# Two Helices on an Aromatic Patch: Notes on Binder Design

The target is a DUF1499 domain-containing protein from a Pseudomonadota bacterium, possibly one domain of a longer chain. Structures and outcomes alike were computed, not measured.

Target sequence: MTRIPPLVTHTIRPNYVCSQKDTSRFHYIDPLPCGEVPELTFARVRTELLQMPRTVILEATDEYLHVLCRSLIFRFPDDLKCLLCEREGVIHVGSSSRYGFYDLGVNRRRVDKLRRRLQAS

The site poses a mixed chemical problem. Ile12, Pro14, Phe26, Phe74, Phe101, Tyr102 and Leu104 offer greasy and aromatic surface, but Arg13, Arg25 and Asp103 place charges among them, and exposed loop backbone needs polar partners. A binder must cover the first group without neglecting the others.

The starting design was a 66-residue minibinder that laid two helices across this site.

Starting binder sequence: MTLEDAIKEMFEHHEELDKEVKRLARENAGKDPEKVAMMIAILMQRKAKEKEEEVLERLRRSQEAQ

Modelled complex:
Amino acid sequence: MTRIPPLVTHTIRPNYVCSQKDTSRFHYIDPLPCGEVPELTFARVRTELLQMPRTVILEATDEYLHVLCRSLIFRFPDDLKCLLCEREGVIHVGSSSRYGFYDLGVNRRRVDKLRRRLQAS
Amino acid sequence: MTLEDAIKEMFEHHEELDKEVKRLARENAGKDPEKVAMMIAILMQRKAKEKEEEVLERLRRSQEAQ
Repeated sequence: MTRIPPLVTHTIRPNYVCSQKDTSRFHYIDPLPCGEVPELTFARVRTELLQMPRTVILEATDEYLHVLCRSLIFRFPDDLKCLLCEREGVIHVGSSSRYGFYDLGVNRRRVDKLRRRLQAS
Repeated sequence: MTLEDAIKEMFEHHEELDKEVKRLARENAGKDPEKVAMMIAILMQRKAKEKEEEVLERLRRSQEAQ
């Protein structure tokens, strides 16, 4: 059996969100919907992220995306990872801060912003 | 103390820090916004680190007692 790898490292620290089912209910966030044409939706995720400021792609395939994000003021790097899961009909997402003990809620807001952008089209 | 209790406590503290950030931003309105934001970020990281250390210690002691 092939297991889906974790998109974040699980800790007690309130500096990440993740849609994968082993995530605590406090860190949990809904996955992104993959729509009627999953590969098109996943390509759209990439396009929307590239339009966000201070975002750099570290790795991209047809099923996986890893970007580095920085806020203007704090400049701390956050990792955003997306994984297309056609079997489940979703795009799993994990957004986590590389450093720091407190993220000001930026990781949840980033995923929520991406969700809104995908719905606006 | 369970792992879930520790996580819940960390998120409750996160909410307290959110309120303190807003308060400090209001108290320092009119000052250099970049410097104020950096000061607030440093202070919040210190408070969050101290809370995490406290919670992890309690969790460790709870696990050892069992």

In its model, helix 1 set Phe11 against target Pro14, Phe26 and His27, while helix 2 ran along Phe101 and Tyr102. Each candidate below was compared with the parent sequence, meaning the best design up to that point.

1. The first candidate carried two replacements, aspartate 18 to tyrosine and alanine 48 to methionine. Together they were predicted to be severely damaging, and the parent sequence stayed as it was. Asp18, on helix 1, had hydrogen-bonded to target Tyr102 through both its backbone and its side chain; Ala48, on helix 2, had lain against Phe101. The candidate could not be placed reliably on the target, so its new contacts are unknown. Crowding is a plausible cause, since both new side chains are bulkier.

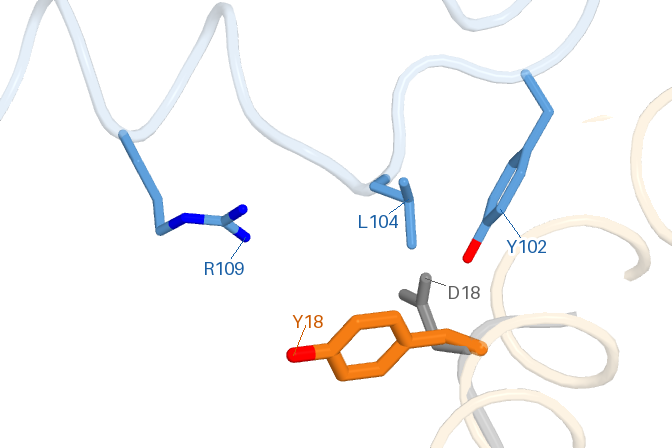
Aspartate 18 to tyrosine, with the old side chain gray, the new one orange and target Tyr102, Leu104 and Arg109 blue; the variant is laid onto the earlier design's pose. Here and below, any dashes link polar atoms that lie close in one sampled model; the text follows the consensus of the predictions, so the two can differ.

2. Next came isoleucine 7 to alanine with methionine 44 to glutamate. Computed binding went down sharply, so neither replacement was kept. Ile7 had covered target Ile12 and Phe26, whereas Ala7 only grazed that area. On helix 2, Met44 had rested on Tyr102, and Glu44 made just slight contact there. Both changes removed greasy surface from a greasy part of the site, which probably contributed. Hydrogen bonds from His14 to Asp103 and from Asp18 to Tyr102 also disappeared.

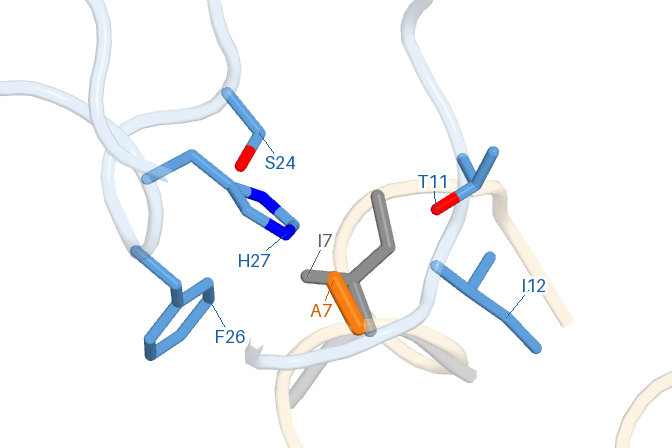
Isoleucine 7 to alanine, with target Thr11, Ile12, Ser24, Phe26 and His27.

3. The third candidate combined phenylalanine 11 to asparagine with lysine 49 to arginine. It was a much poorer predicted binder, and the parent sequence held. Phe11 had filled the space beside target Pro14, Phe26 and His27, and Lys49 had lain along Phe101. No dependable placement emerged for the candidate. Asparagine is smaller and polar, so it would be expected to cover that greasy pocket less well, though the pairing leaves the blame unassigned.

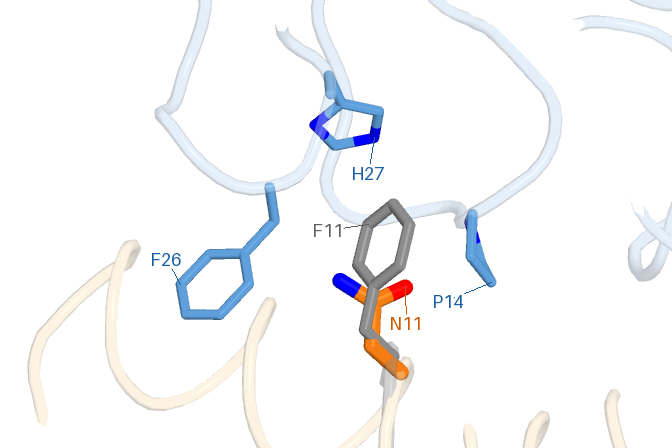
Phenylalanine 11 to asparagine near target Pro14, Phe26 and His27, laid onto the earlier design's pose.

4. Here phenylalanine 11 became methionine and leucine 17 became serine. The pair was predicted to be very harmful and was dropped. Methionine keeps position 11 greasy but gives up the aromatic ring. Leu17 had packed against target Tyr102, and serine is both smaller and more polar, so lost coverage of that ring is a reasonable suspicion. The model of the candidate was too uncertain to show which change mattered more.

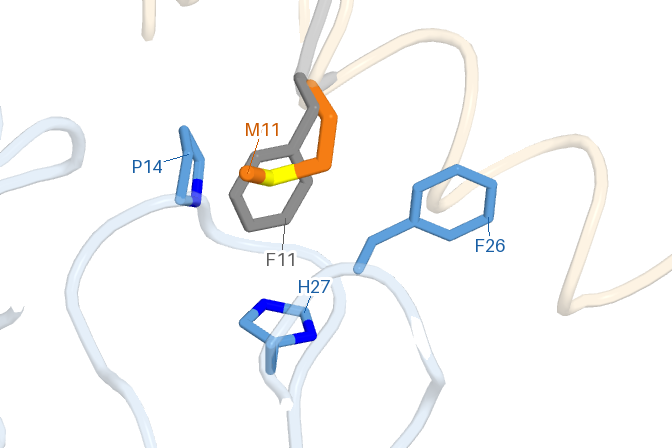
Phenylalanine 11 to methionine, with target Pro14, Phe26 and His27.

5. Phenylalanine 11 to proline was tried with aspartate 18 to glutamate. Computed binding fell heavily, and the parent sequence was retained. Proline is a poor fit within a helix, and it also removes the ring that had met target Phe26; helix disruption is therefore a likely contributor. Glu18 keeps the negative charge of Asp18 on a longer side chain. With no trustworthy pose, its own effect cannot be separated.

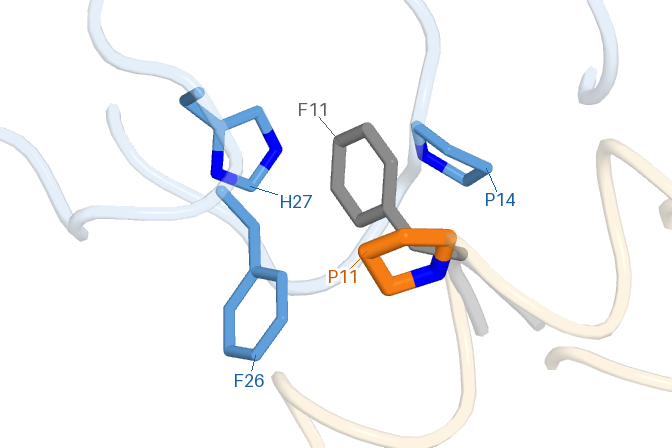
Phenylalanine 11 to proline beside target Pro14, Phe26 and His27, laid onto the earlier design's pose.

6. This candidate joined phenylalanine 11 to methionine with glutamine 45 to isoleucine. It was predicted to be badly damaging, leaving the parent sequence in place. The side chain of Gln45 had hydrogen-bonded to the target backbone at Phe101 and Tyr102, and had touched Gly100. Isoleucine cannot make such hydrogen bonds, which may have hurt. Since Phe11 changed too and the candidate had no reliable pose, this remains a suspicion.

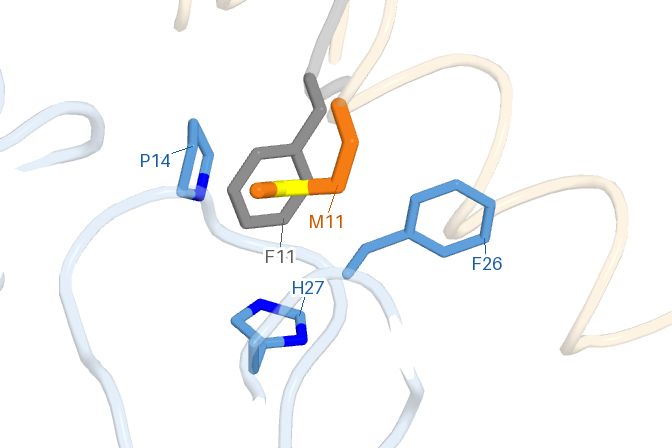
Phenylalanine 11 to methionine in a further candidate, with target Pro14, Phe26 and His27.

7. Leucine 17 to methionine was paired with serine 62 to alanine. The pair was predicted to be advantageous, and both replacements entered the parent sequence. Met17 still packed on target Tyr102, now joined by Met10 and by His13, which also hydrogen-bonded to Tyr102. Hydrogen bonds from His14 to Asp103 and from Asp18 to Tyr102 were lost. Residue 62 had no steady target contact before or after. Greater coverage of the Tyr102 ring may explain the gain, but the two replacements were not tested apart.

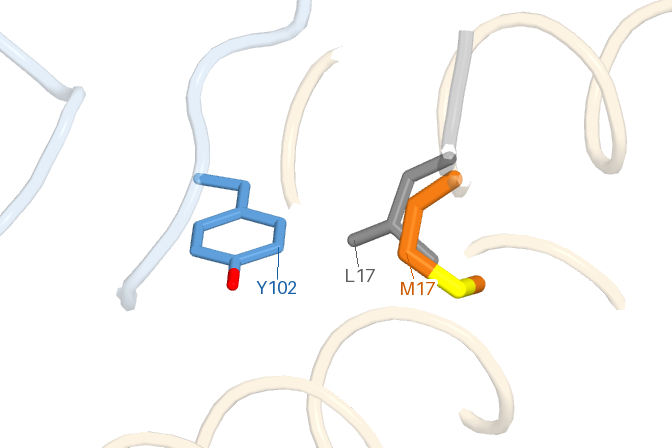
Leucine 17 to methionine, with target Tyr102.

8. Working from that updated parent, the next candidate changed phenylalanine 11 to leucine and glutamate 52 to valine. Predicted binding dropped steeply, and neither replacement was carried forward. Glu52, on helix 2, had formed a salt bridge with target Arg13 and packed on Phe101. Valine has no charge to offer the arginine, a probable cost. Leu11 was also smaller than the ring it replaced, and no confident model exists to divide the loss.

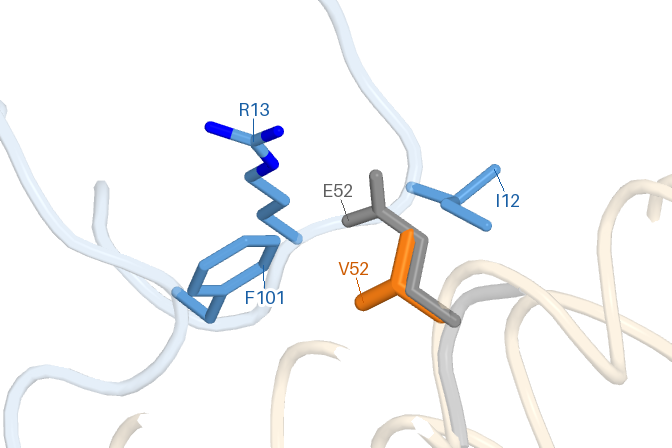
Glutamate 52 to valine, with target Ile12, Arg13 and Phe101, laid onto the earlier design's pose.

9. Histidine 13 to threonine came with leucine 56 to arginine. This was a far poorer predicted binder than the parent sequence, which therefore stood. His13 had hydrogen-bonded to and packed on target Tyr102; Thr13 had no steady contact. Arg56 still lay against Ile12, as Leu56 had. Losing the histidine's contacts is the more visible change, though a charged arginine beside a greasy residue may also have counted. His14 lost its hold on Leu104 as well.

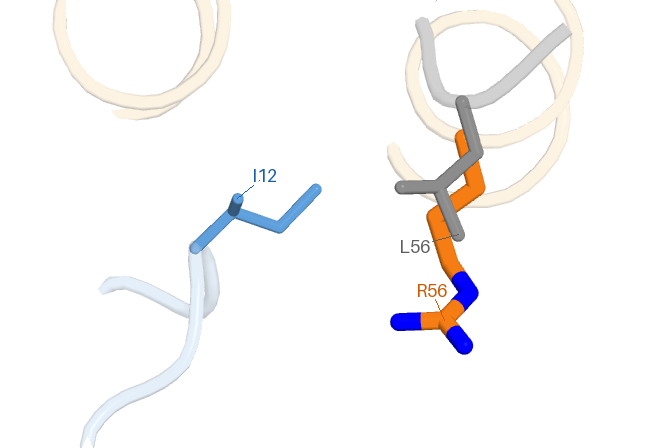
Leucine 56 to arginine, with target Ile12.

10. In this candidate methionine 44 became phenylalanine and lysine 49 became threonine. It was predicted to be harmful, by a plain margin, and was set aside. Met44 had packed on target Tyr102 and Leu104, but Phe44 held no steady contact; the bulkier, stiffer ring perhaps fitted poorly. Thr49 still touched Phe101. Nearby, Gln45 lost its hydrogen bonds to the backbone of Phe101 and Tyr102.

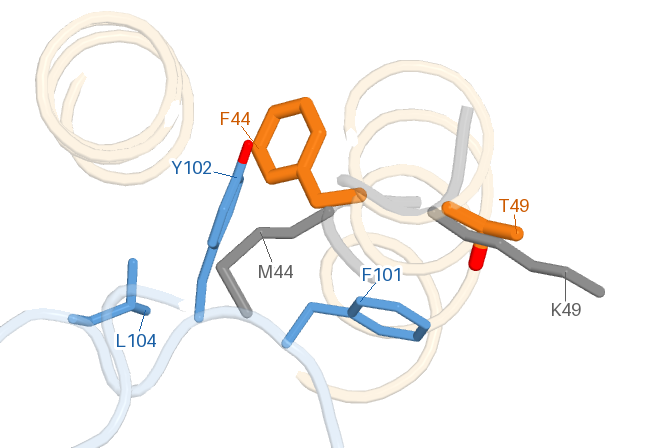
Methionine 44 to phenylalanine and lysine 49 to threonine, with target Phe101, Tyr102 and Leu104.

11. Alanine 25 to leucine was combined with glutamine 45 to asparagine. Computed binding went up, and the parent sequence took on both. The local contacts do not account for this: Leu25 only brushed target Ile73, and the shorter Asn45 gave up the steady hydrogen bonds of Gln45 for slight contact with Phe76, Gly100 and Phe101. Elsewhere, Glu4 gained contact with Phe26, while Val21 and Ile40 reached Phe74. A small shift of the helices could be responsible, but that is only an inference.

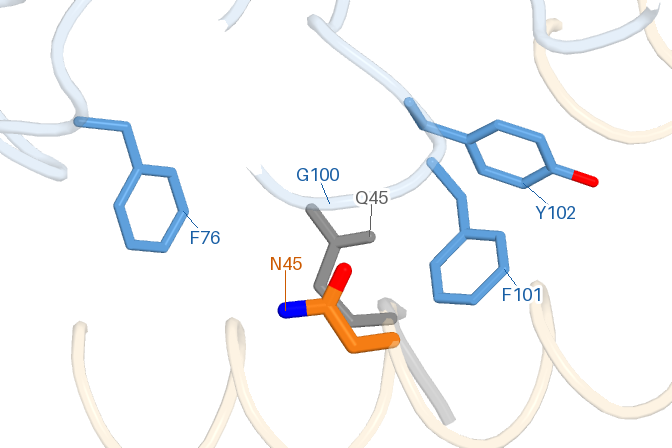
Glutamine 45 to asparagine, with target Phe76, Gly100, Phe101 and Tyr102.

12. Glutamate 4 to arginine was tested alongside phenylalanine 11 to tyrosine. The result was predicted to be strongly damaging, so the parent sequence did not change. Glu4 had bridged to target Arg25 and packed on Phe26; Arg4 had no steady contact, as might be expected when two positive charges repel. Tyr11 kept Phe26 but lost Pro14 and His27. Either replacement could have caused the fall.

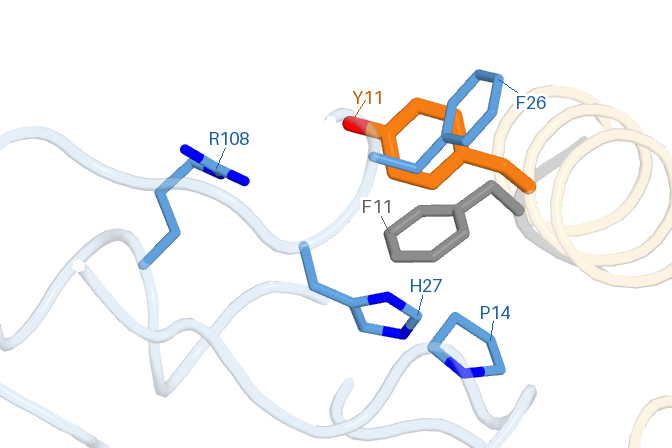
Phenylalanine 11 to tyrosine, with target Pro14, Phe26, His27 and Arg108.

13. The replacements here were histidine 14 to lysine and glutamate 52 to methionine. Together they made a much poorer predicted binder, and were discarded. The side chain of His14 had hydrogen-bonded to the backbone of target Leu104; Lys14 kept Pro14 and Tyr102 but lost Leu104. Met52 still packed on Arg13 and Phe101, without the salt bridge to Arg13. The missing charge pair may be part of the cost.

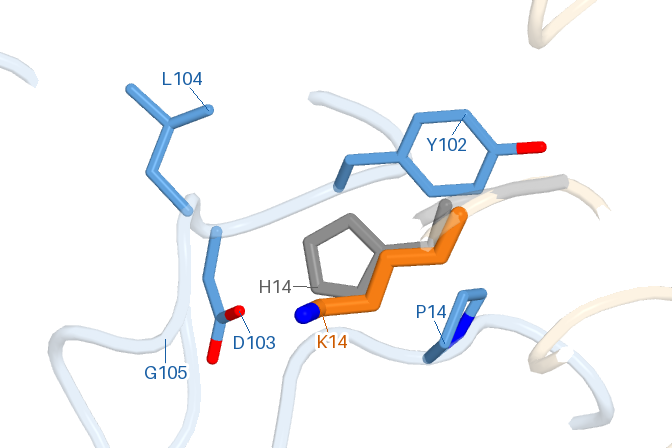
Histidine 14 to lysine, with target Pro14, Tyr102, Asp103, Leu104 and Gly105.

14. Phenylalanine 11 to leucine returned, now with histidine 14 to asparagine. Computed binding again went down a long way, and the parent sequence remained. Leu11 touched only target Phe26, having lost Pro14 and His27. Asn14 kept Pro14 and Tyr102 but not Leu104. Both new side chains are smaller, so reduced reach is a sensible inference. Glu4 also lost its salt bridge with Arg25.

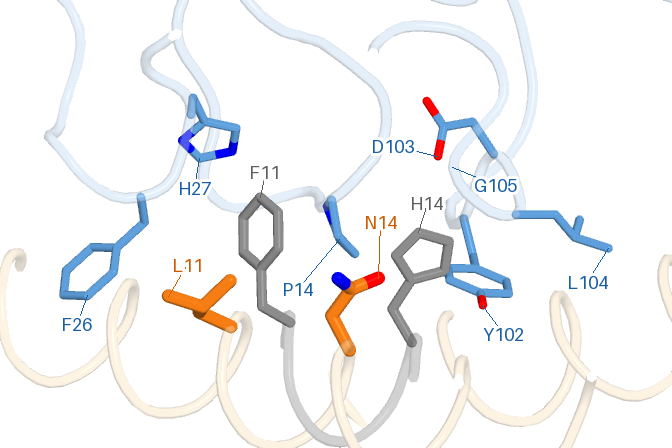
Histidine 14 to asparagine and phenylalanine 11 to leucine, with target Pro14, Phe26, His27, Tyr102, Asp103, Leu104 and Gly105.

15. Next, lysine 8 became methionine and alanine 48 became phenylalanine. This pair was predicted to be very harmful, and the parent sequence was kept. Met8 still packed on target Phe26, and Phe48 touched Pro14 as well as Phe101 and Tyr102. More contact at position 48 thus did not bring a better prediction. The large ring may have pushed neighbors out of place: Met10 and His13 lost contacts with Tyr102.

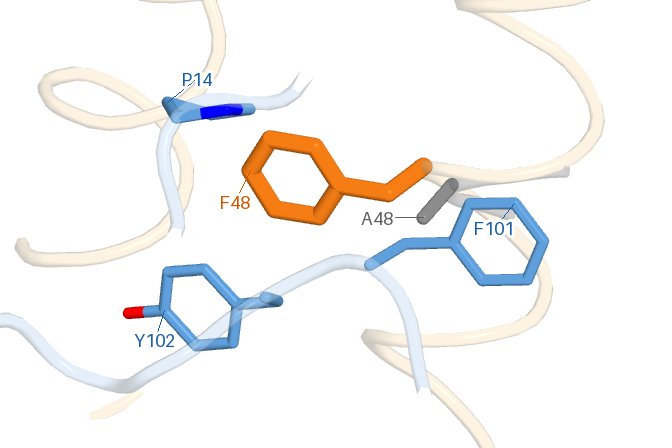
Alanine 48 to phenylalanine, with target Pro14, Phe101 and Tyr102.

16. Phenylalanine 11 to methionine was paired with histidine 14 to glutamate. It was a poorer predicted binder, plainly so, and did not displace the parent sequence. Met11 kept target Pro14 and Phe26 but lost His27. Glu14 hydrogen-bonded to the backbone of Asp103 and Leu104, yet its negative charge sat close to that of Asp103. Repulsion there is a likely penalty, mixed with whatever the loss of the ring at position 11 cost.

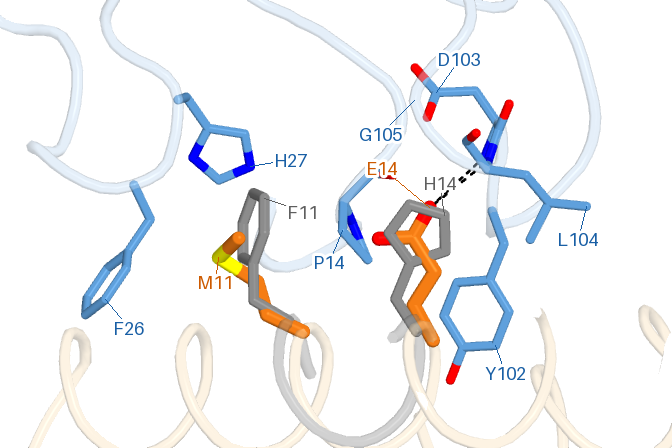
Histidine 14 to glutamate and phenylalanine 11 to methionine, with target Pro14, Phe26, His27, Tyr102, Asp103, Leu104 and Gly105.

17. This candidate had phenylalanine 11 to leucine and lysine 49 to leucine. The predicted effect was severe damage, and the parent sequence went on unaltered. Leu49 still packed on target Phe101, much as Lys49 had. Leu11 kept Phe26 but lost Pro14 and His27, and the smaller, non-aromatic side chain offers a likely reason. The change at position 49 still cannot be cleared.

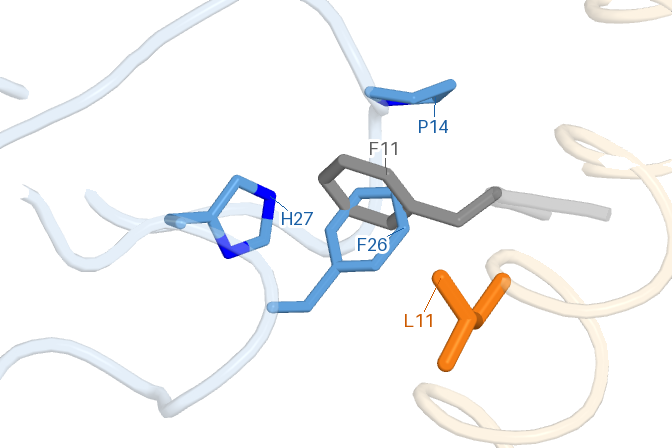
Phenylalanine 11 to leucine, with target Pro14, Phe26 and His27.

18. Finally, glutamate 4 became tyrosine and leucine 25 became methionine. The pair was predicted to be tolerated, with essentially no change, so the parent sequence was left as it stood. Tyr4 lost the salt bridge but packed on target Arg25 and Phe26; its aromatic surface may have made up for the missing charge. Met25 only skimmed Ile73, just as Leu25 had.

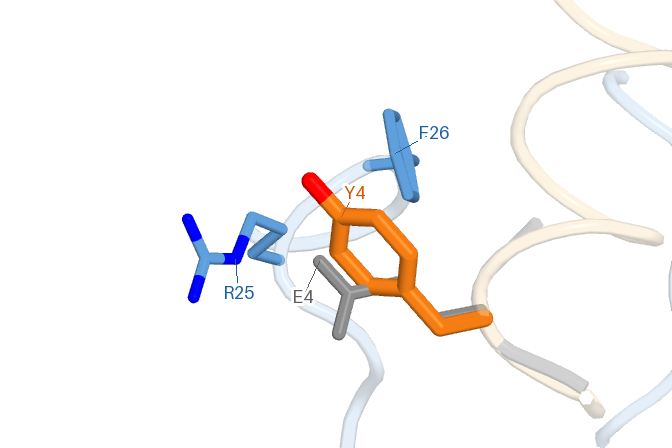
Glutamate 4 to tyrosine, with target Arg25 and Phe26.

The best design overall was the parent sequence from the eleventh candidate. It differs from the start by leucine 17 to methionine, serine 62 to alanine, alanine 25 to leucine and glutamine 45 to asparagine, and its predicted binding is far better than the starting design's.

Final binder sequence: MTLEDAIKEMFEHHEEMDKEVKRLLRENAGKDPEKVAMMIAILMNRKAKEKEEEVLERLRRAQEAQ

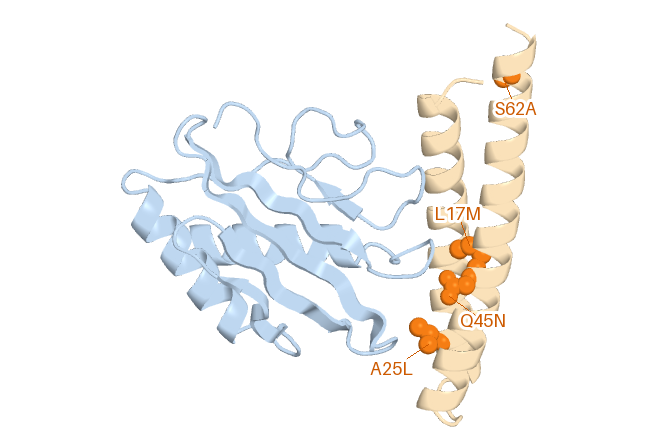
The whole final complex, with the target pale blue, the binder pale orange and the side chains that differ from the start shown as orange spheres.

What does this target want from a binder? The predictions favor phenylalanine at position 11, against target Pro14, Phe26 and His27. Asparagine, methionine, proline, leucine and tyrosine all fared worse there, though always with a second replacement. Ile7 appears to suit the neighboring greasy surface of Ile12 and Phe26.

Around Tyr102, they favor methionine at positions 17 and 44, with His13 and His14 alongside. Lysine, asparagine and glutamate at position 14 all came in losing pairs, and a negative charge there faces Asp103. On helix 2, small Ala48 looks preferable to methionine or phenylalanine, and Glu52 is a sensible partner for Arg13. Lys49 is best left alone for now, as arginine, threonine and leucine all appeared in losing pairs.

Position 4 seems more flexible: glutamate or tyrosine is favored, while arginine facing Arg25 is best avoided. At position 45, asparagine belonged to a winning pair and isoleucine to a losing one, so a polar side chain is the safer choice. Because every candidate carried two replacements, these are leads to be tested singly, not settled rules.